The target was a DNA methylase adenine-specific domain-containing protein from Klebsiella pneumoniae.

Target sequence: MSDGADANAGVRDTIRREGIATVSDPACGAAGMLIAYAECLLEADINPSMHMFGSCIDIDPVAADMAFIQLSLLGIAAEVVTGNTLTMQYRRVRYTPVYYLNAFEKRLADLRRFRAMRDFCAEYRRPRK

Starting minibinder sequence: MTPDERIDRFLDEDYEPLYRFLRRYPGILNDPYFKRVLDPDGPYMPSRYAAFIREIVEEVRRR

In silico complex, binder last:
Amino acid sequence: MSDGADANAGVRDTIRREGIATVSDPACGAAGMLIAYAECLLEADINPSMHMFGSCIDIDPVAADMAFIQLSLLGIAAEVVTGNTLTMQYRRVRYTPVYYLNAFEKRLADLRRFRAMRDFCAEYRRPRK
Amino acid sequence: MTPDERIDRFLDEDYEPLYRFLRRYPGILNDPYFKRVLDPDGPYMPSRYAAFIREIVEEVRRR
């Protein structure tokens, strides 16, 4: 595709700056939204196994188990939680294999520190209302 | 637990659930995303994990 109108430019810019595009679905079912996001990345020639982290939660353990299996098979780094997002009662937390194999634990910790410093600098400059 | 031990444990513990899913929903074997990320010449999945998934796929196909 030649390139003046790249629908994925914002995502590429995020990945250039931060290394990882993070996606959350607080009522994920079998992870359809996360999978669709990964498909978009792959169509844009962005490796989802290296550059995507999904976080999904479902209160239904059957749905959460299906999400975990599918995300694992598709090589998507993810945190899959059985629990209630509104009450923050988390019964089970699992991580897909690519999360470990591509060092997402450390990379996300580094990203959280980066974002915290960015947000502190932005809050220091924020106009009062 | 070290990162390597955690990975080995996952590979040992999750073969059966992945196998059962692929057997029940074999359409995923023809999914363009799955085929592309599992390509042995492609740069997508870590090679050790891709080999593990290909082994499961071969076992499913034997049946």
């Amino acid at each position: 595709m030649s390139d003046g109108a790249d629908a994925n430019a914002g995502v590429r810019d995020t990945i250039r700056r931060e290394g990882i595009a993070t996606v959350s679905d607080p009522a994920c079912g079998a992870a359809g939204m996360l999978i669709a996001y990964a498909e978009c990345l792959l169509e844009a020639d962005i490796n989802p196994s290296m550059h995507m982290f999904g976080s999904c939660i479902d209160i239904d353990p059957v749905a959460a188990d299906m999400a975990f299996i599918q995300l694992s098979l598709l090589g998507i780094a993810a945190e899959v939680v059985t629990g209630n997002t509104l009450t923050m009662q988390y019964r089970r937390v699992r991580y897909t294999p690519v999360y470990y194999l591509n060092a997402f634990e450390k990379r996300l910790a580094d990203l959280r520190r980066f974002r915290a410093m960015r947000d502190f600098c932005a809050e220091y400059r924020r106009p009062r209302k | 637990m070290t990162p390597d031990e955690r990975i080995d444990r996952f590979l040992d513990e999750d073969y059966e659930p992945l196998y059962r899913f692929l057997r029940r929903y074999p359409g995923i074997l023809n999914d363009p995303y799955f085929k592309r990320v599992l390509d042995p010449d492609g740069p997508y999945m870590p090679s050790r994990y891709a080999a593990f998934i290909r082994e499961i796929v071969e076992e499913v196909r034997r049946r």

Every structure described here, and every gain, loss or tie, is a computed estimate and not a measurement.

The first candidate carried P46N, in a binder loop where the proline rested against the target's Leu101. It scored far below the starting design, which served as the baseline, and could not be placed reliably on the target. Proline both restricts the backbone and offers a nonpolar ring, and the flexible, polar asparagine probably replaced neither function.

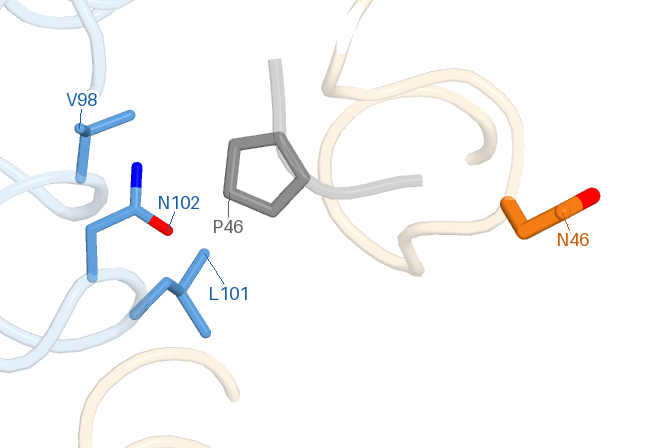
The P46N swap overlaid on the earlier design's pose near target Val98, Leu101 and Asn102, with the old side chain gray, the new one orange and target residues blue. The close-ups each come from a single predicted structure, whose polar contacts are dashed; only those that persist from model to model count as bonds in the text.

I28M and R36V came next. Ile28, in the binder's second helix, grazed the target's Leu73 and Leu74, while Arg36, in the third, lay against target Leu42, hydrogen-bonded to its backbone and formed a salt bridge with Asp45. The pair ranked much worse than the baseline, with no dependable pose. Valine cannot make either polar interaction, although the methionine may have contributed to the drop as well.

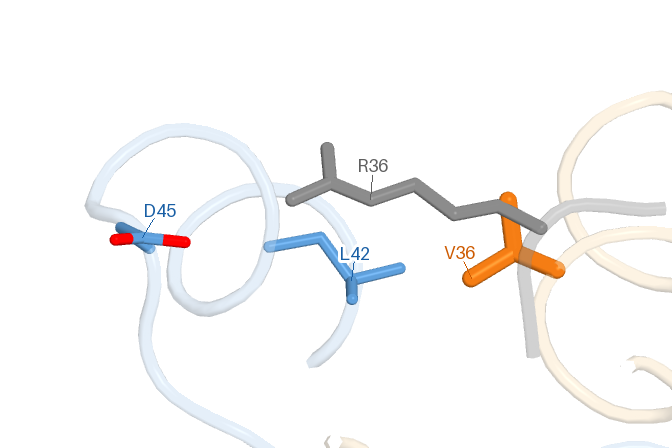
R36V beside the target's Leu42 and Asp45.

Another candidate combined L18V with I28D. Leu18, in the binder's first helix, sat on the target's Ile69 and Leu73, and Ile28 lay at the edge of Leu73 and Leu74. The score fell far below the baseline, and the binding mode was left uncertain. Shortening one hydrophobic side chain and putting a charge near two leucines could each have been costly.

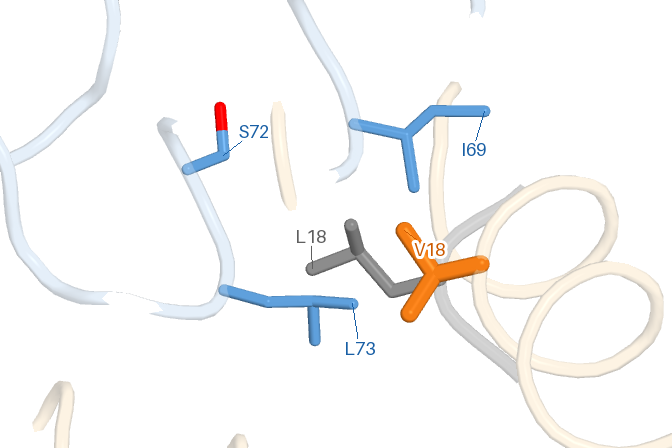
L18V with the target's Ile69, Ser72 and Leu73.

L22K was paired with P46L, replacing a first-helix leucine that touched target Leu73 and the loop proline that touched target Leu101. This candidate ranked far worse, and no credible complex emerged. Lysine may have brought a charge onto a nonpolar surface, while leucine, though hydrophobic, lacked proline's hold on the backbone. Their effects could not be separated.

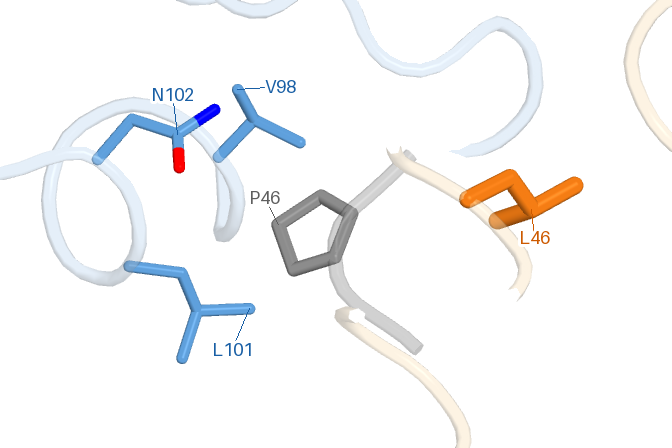
P46L overlaid on the earlier design's pose, near the target's Val98, Leu101 and Asn102.

F10Q and R36E altered two binder helices at once. Phe10 lay against the target's Phe68 and Pro97, and Arg36 engaged its Leu42 and Asp45. Together the swaps scored far below the baseline and gave no trustworthy pose. Glutamine removed an aromatic ring from a hydrophobic contact, and glutamate would have faced Asp45 with a like charge, so either was a plausible cause.

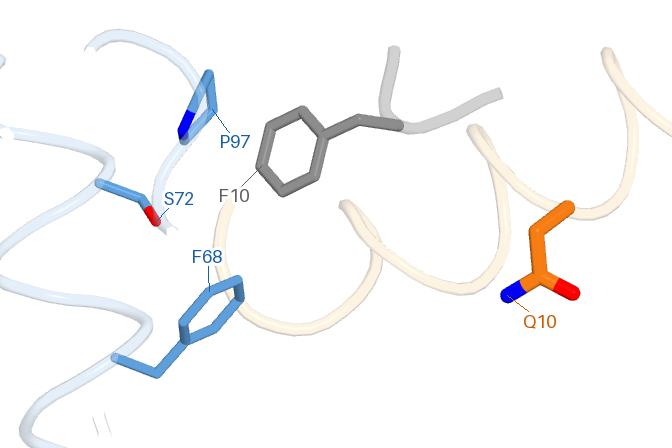
F10Q overlaid on the earlier design's pose, with the target's Phe68, Ser72 and Pro97.

F21I was tested alone. In the binder's first helix, Phe21 spanned the target's Met66, Ile69, Gln70 and Leu73. With isoleucine there, the design ranked much worse and its placement became unreliable. Hydrophobicity alone was apparently insufficient, perhaps because a short, branched side chain could not cover the surface reached by the flat ring.

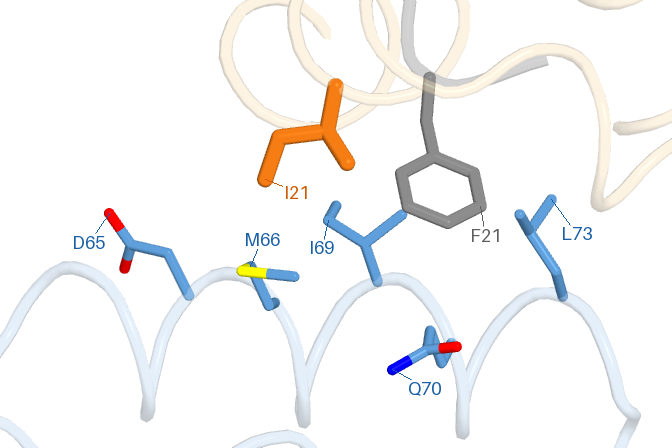
F21I among the target's Asp65, Met66, Ile69, Gln70 and Leu73.

Y44L changed a binder loop residue whose side chain met the target's Leu42 and Asn47 and whose backbone hydrogen-bonded to Asn47. The candidate scored above the starting design and became the baseline. Leu44 kept both the hydrogen bond and the packing with Asn47, but no longer reached Leu42. Elsewhere, the binder's Arg36 lost its hydrogen bond and salt bridge, and its Val37 drew away from target Leu42. These losses did not explain the gain, though a smaller nonpolar side chain may have suited the loop better.

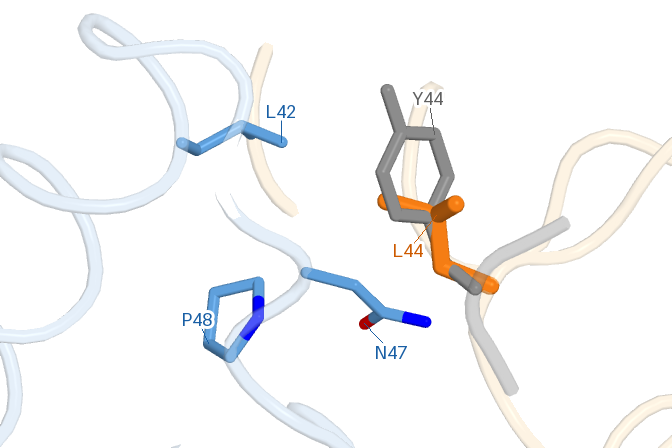
Y44L next to the target's Leu42, Asn47 and Pro48.

On this baseline, R6S was combined with P46H. Arg6, in the binder's first helix, leaned on the target's Tyr100 and hydrogen-bonded to it, and Pro46 now touched target Leu101 and Asn102. The result ranked far worse, without a well-defined pose. Serine was probably too short to stand in for arginine, but the loss of the proline could have been enough by itself.

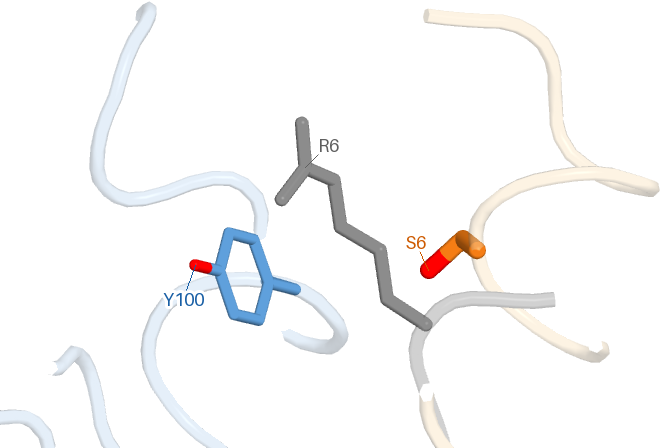
R6S overlaid on the earlier design's pose, beside the target's Tyr100.

The next swaps were F10W and Y33K. The binder's Phe10 contacted target Phe68, Ser72 and Pro97. Its Tyr33, in the third helix, nestled among target Ala38, Glu39, Leu42, Pro48 and Leu74 and hydrogen-bonded to the Leu74 backbone. The candidate scored far below the baseline and found no convincing position. Lysine might have paired with Glu39, but seemed a poor filler for this largely nonpolar site, and tryptophan may have crowded the other.

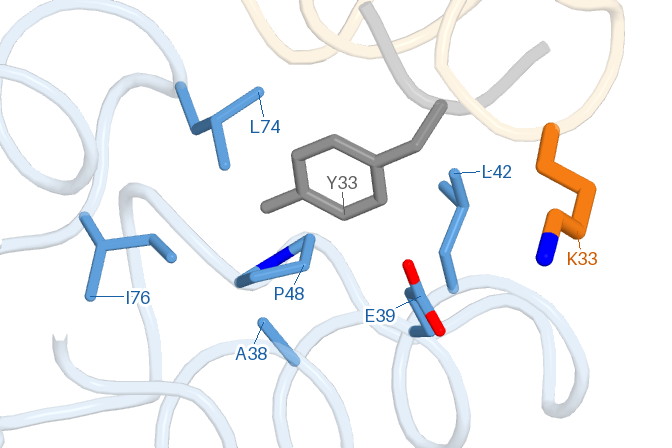
Y33K overlaid on the earlier design's pose, with the target's Ala38, Glu39, Leu42, Pro48, Leu74 and Ile76.

V37I added one methylene group to a residue in the binder's third helix that only brushed the target's Leu74. It ranked much worse than the baseline. Ile37 did pack against Leu74 in the model, so the contacts gave no explanation for the decline. One possibility was that the extra bulk disturbed the binder's own packing.

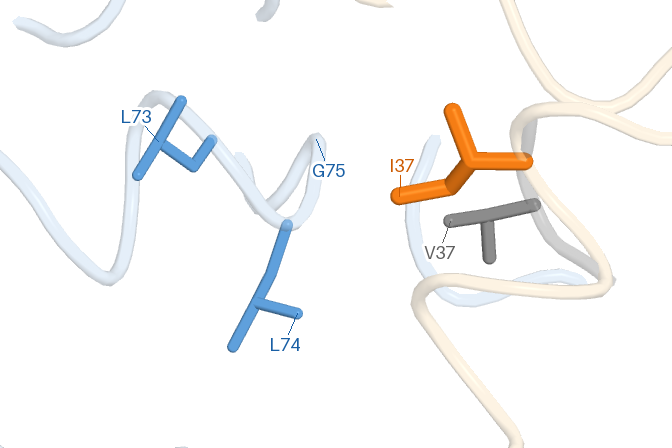
V37I near the target's Leu73, Leu74 and Gly75.

L44Q returned to the binder loop, where leucine met the target's Asn47 through both packing and a backbone hydrogen bond. Glutamine scored below the baseline, which retained Leu44. The hydrogen bond survived, but the packing did not, and the binder's Ile53 also left target Leu73. The binder's Arg36 regained its hydrogen bond to target Leu42, and its Pro43 picked up contacts with target Leu42 and Asn47, evidently without compensating. Of the residues tried at position 44, a nonpolar one of moderate size seemed to fit best.

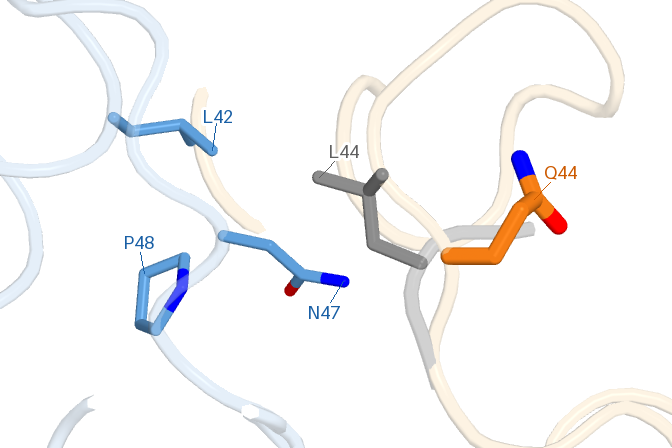
L44Q with the target's Leu42, Asn47 and Pro48.

F34W enlarged a ring in the binder's third helix that lay across the target's Leu73 and Leu74. The design ranked far worse, and no pose could be assigned with confidence. Tryptophan kept the aromatic character, which suggested that its size or shape was the difficulty.

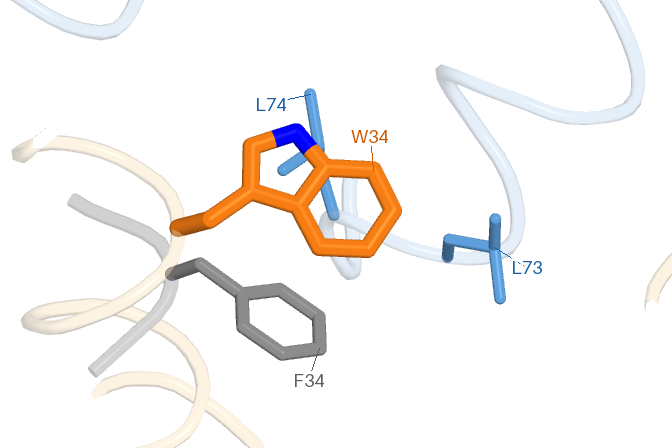
F34W against the target's Leu73 and Leu74.

F34L and P46Y were then made together, removing the binder's phenyl ring from target Leu73 and Leu74 and its proline from target Leu101 and Asn102. Their score lay far below the baseline, with the complex poorly determined. Leucine may have underfilled a space suited to phenylalanine. Since every candidate lacking Pro46 had fared badly, however, the tyrosine was just as plausible a cause.

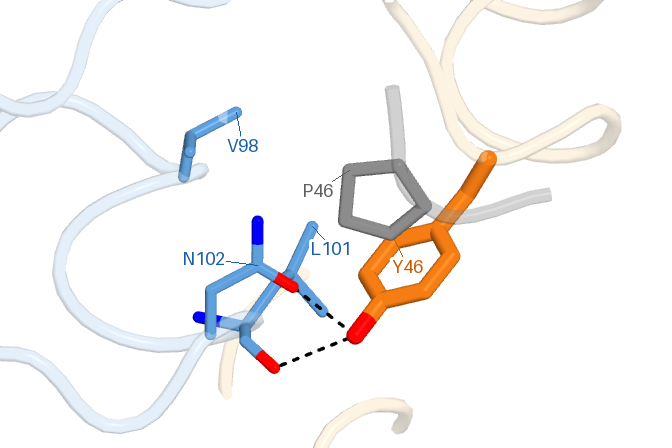
P46Y near the target's Val98, Leu101 and Asn102.

F10I and F21I replaced two rings along the binder's first helix. Phe10 touched the target's Phe68, Ser72 and Pro97, and Phe21 its Met66, Ile69, Gln70 and Leu73. This candidate ranked much worse and lacked a reliable pose. F21I had produced a similar drop alone on the starting design, so little could be inferred about F10I.

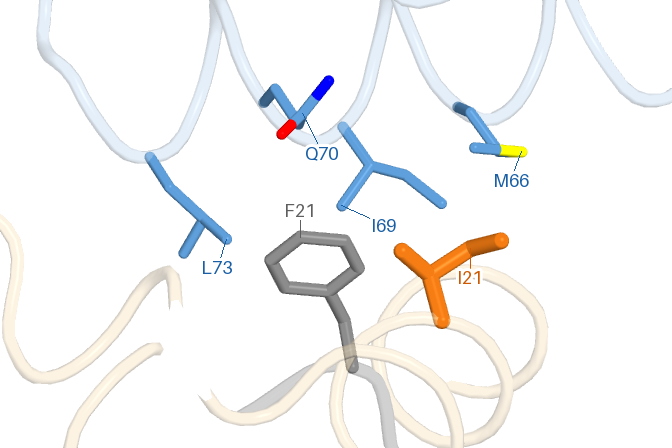
F21I with the target's Met66, Ile69, Gln70 and Leu73.

F21V put a still smaller side chain in place of the binder ring covering target Met66, Ile69, Gln70 and Leu73. It scored far below the baseline, and its position on the target was unresolved. Valine and isoleucine both branch close to the backbone, reach less far than phenylalanine and are only modest helix formers. Their shared result pointed to a need for a broader side chain here.

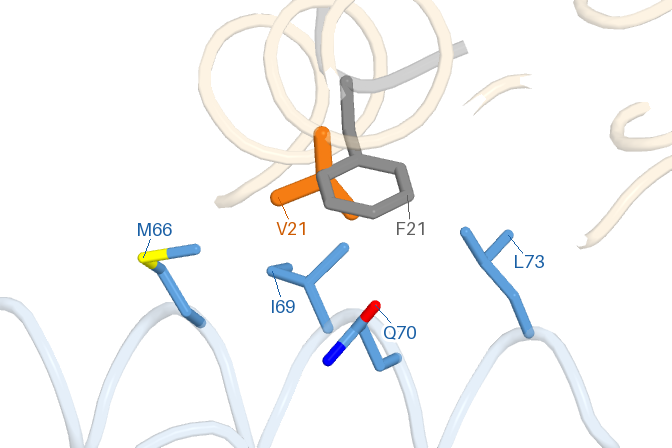
R-group view of F21V facing the target's Met66, Ile69, Gln70 and Leu73.

D14V and L18F lay one turn apart on the binder's first helix. Asp14 made only glancing contact with the target's Phe68, and Leu18 rested on its Ile69 and Leu73. The pair ranked better and was carried forward with Leu44 as the new baseline. Val14 packed against Phe68, while Phe18 kept the leucine's contacts and added Ser72. Nearby, the binder's Leu11 reached target Pro97, its Phe10 exchanged target Ser72 for Tyr100, and its Arg6 lost the hydrogen bond to Tyr100. Removing a charge beside an aromatic ring and extending the hydrophobic face probably helped, although neither swap was tested alone.

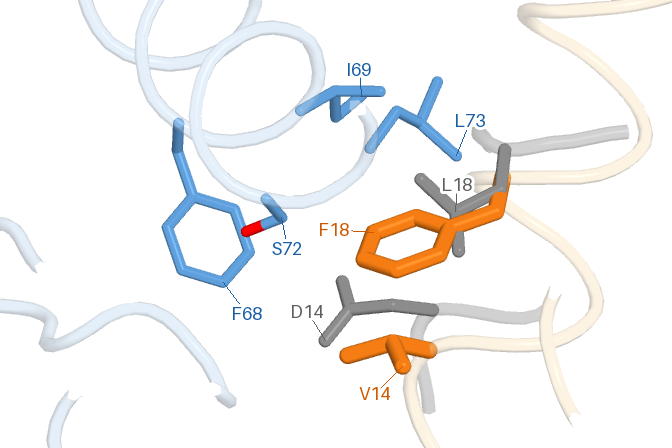
L18F and D14V with the target's Phe68, Ile69, Ser72 and Leu73.

I28F was combined with M45L. The binder's Ile28 by then sat against target Leu73 and Leu74, and its loop residue Met45 against target Leu74 and Gly75. The candidate scored about level with the baseline, and neither swap was kept. Phe28 added a contact with Gln70, whereas Leu45 held only Gly75. The binder's Val37 and Leu44 gained target Leu74 and Leu42, respectively, and its Tyr33 lost target Pro48. Both positions may have tolerated the hydrophobic replacements, or a gain at one may have offset a loss at the other.

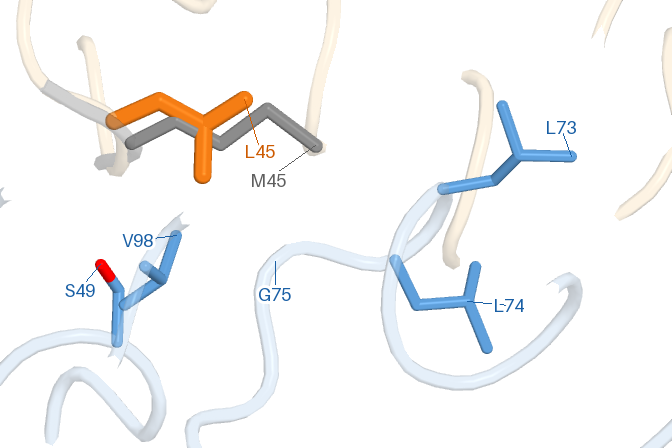
M45L among the target's Ser49, Leu73, Leu74, Gly75 and Val98.

V37I was tried on this baseline too, where the binder's valine still just skimmed target Leu74. It ranked far worse. The pose shifted, Ile37 made no consistent contact with the target, and the binder's Met45 lost target Leu74 and Gly75. A large drop on two backgrounds suggested that position 37 had little room for extra bulk, despite its slight role at the interface.

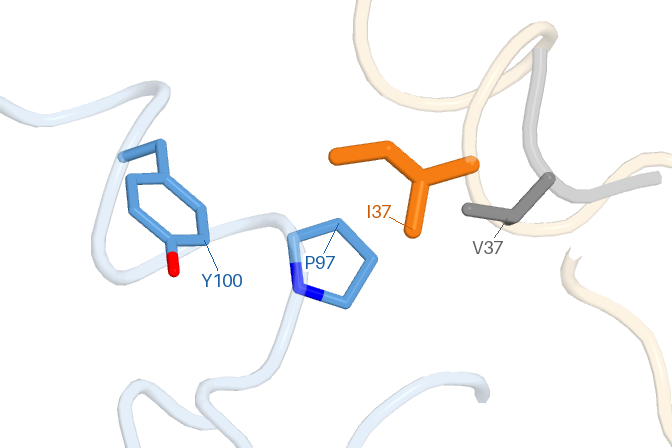
V37I with the old binder overlaid on the new pose, showing the target's Pro97 and Tyr100.

The best design overall carried D14V, L18F and Y44L. It ranked far better than the starting design, and its interface was predicted with confidence.

Final minibinder sequence: MTPDERIDRFLDEVYEPFYRFLRRYPGILNDPYFKRVLDPDGPLMPSRYAAFIREIVEEVRRR

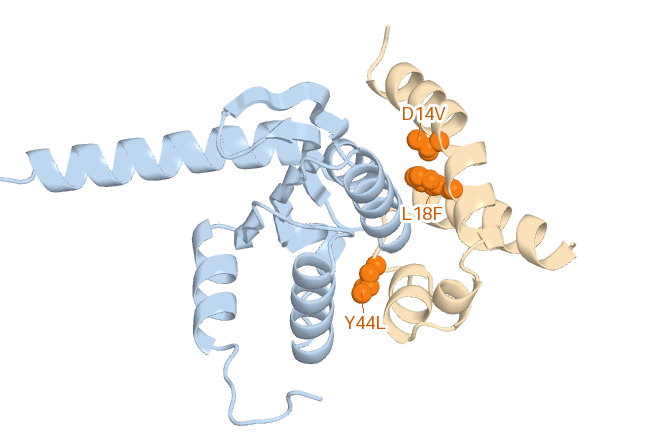
The whole final complex, with the target pale blue, the binder pale orange and the side chains that differ from the start as orange spheres.

Taken together, the predictions favored broad hydrophobic coverage of the target helix running from Met66 to Leu74. The binder's Phe18, Phe21, Leu22, Ile28 and Phe34 converged on target Leu73, while its Phe10 and Val14 covered target Phe68. Single swaps supported phenylalanine at position 21 over smaller branched residues, and at position 34 over tryptophan. Valine at 14 and phenylalanine at 18 were favored as a pair.

Around this center, the models placed the binder's Tyr33 in the site between target Leu42 and Leu74, and its Tyr49 against target Pro97, Val98 and Leu101, with a hydrogen bond to the Ser72 backbone. In the binder loop, they preferred leucine at 44 beside target Asn47 and proline at 46 beside target Leu101. The Arg36 salt bridge appeared dispensable, since the best design lacked it.

The predictions argued against replacing Pro46, shrinking Phe21, or enlarging Phe34 or Val37 in the binder. They also disfavored polar or charged residues at its nonpolar contacts, though that evidence came mostly from paired swaps. Above all, they favored nonpolar side chains sized to each site, since added bulk or an extra contact did not by itself bring a better rank.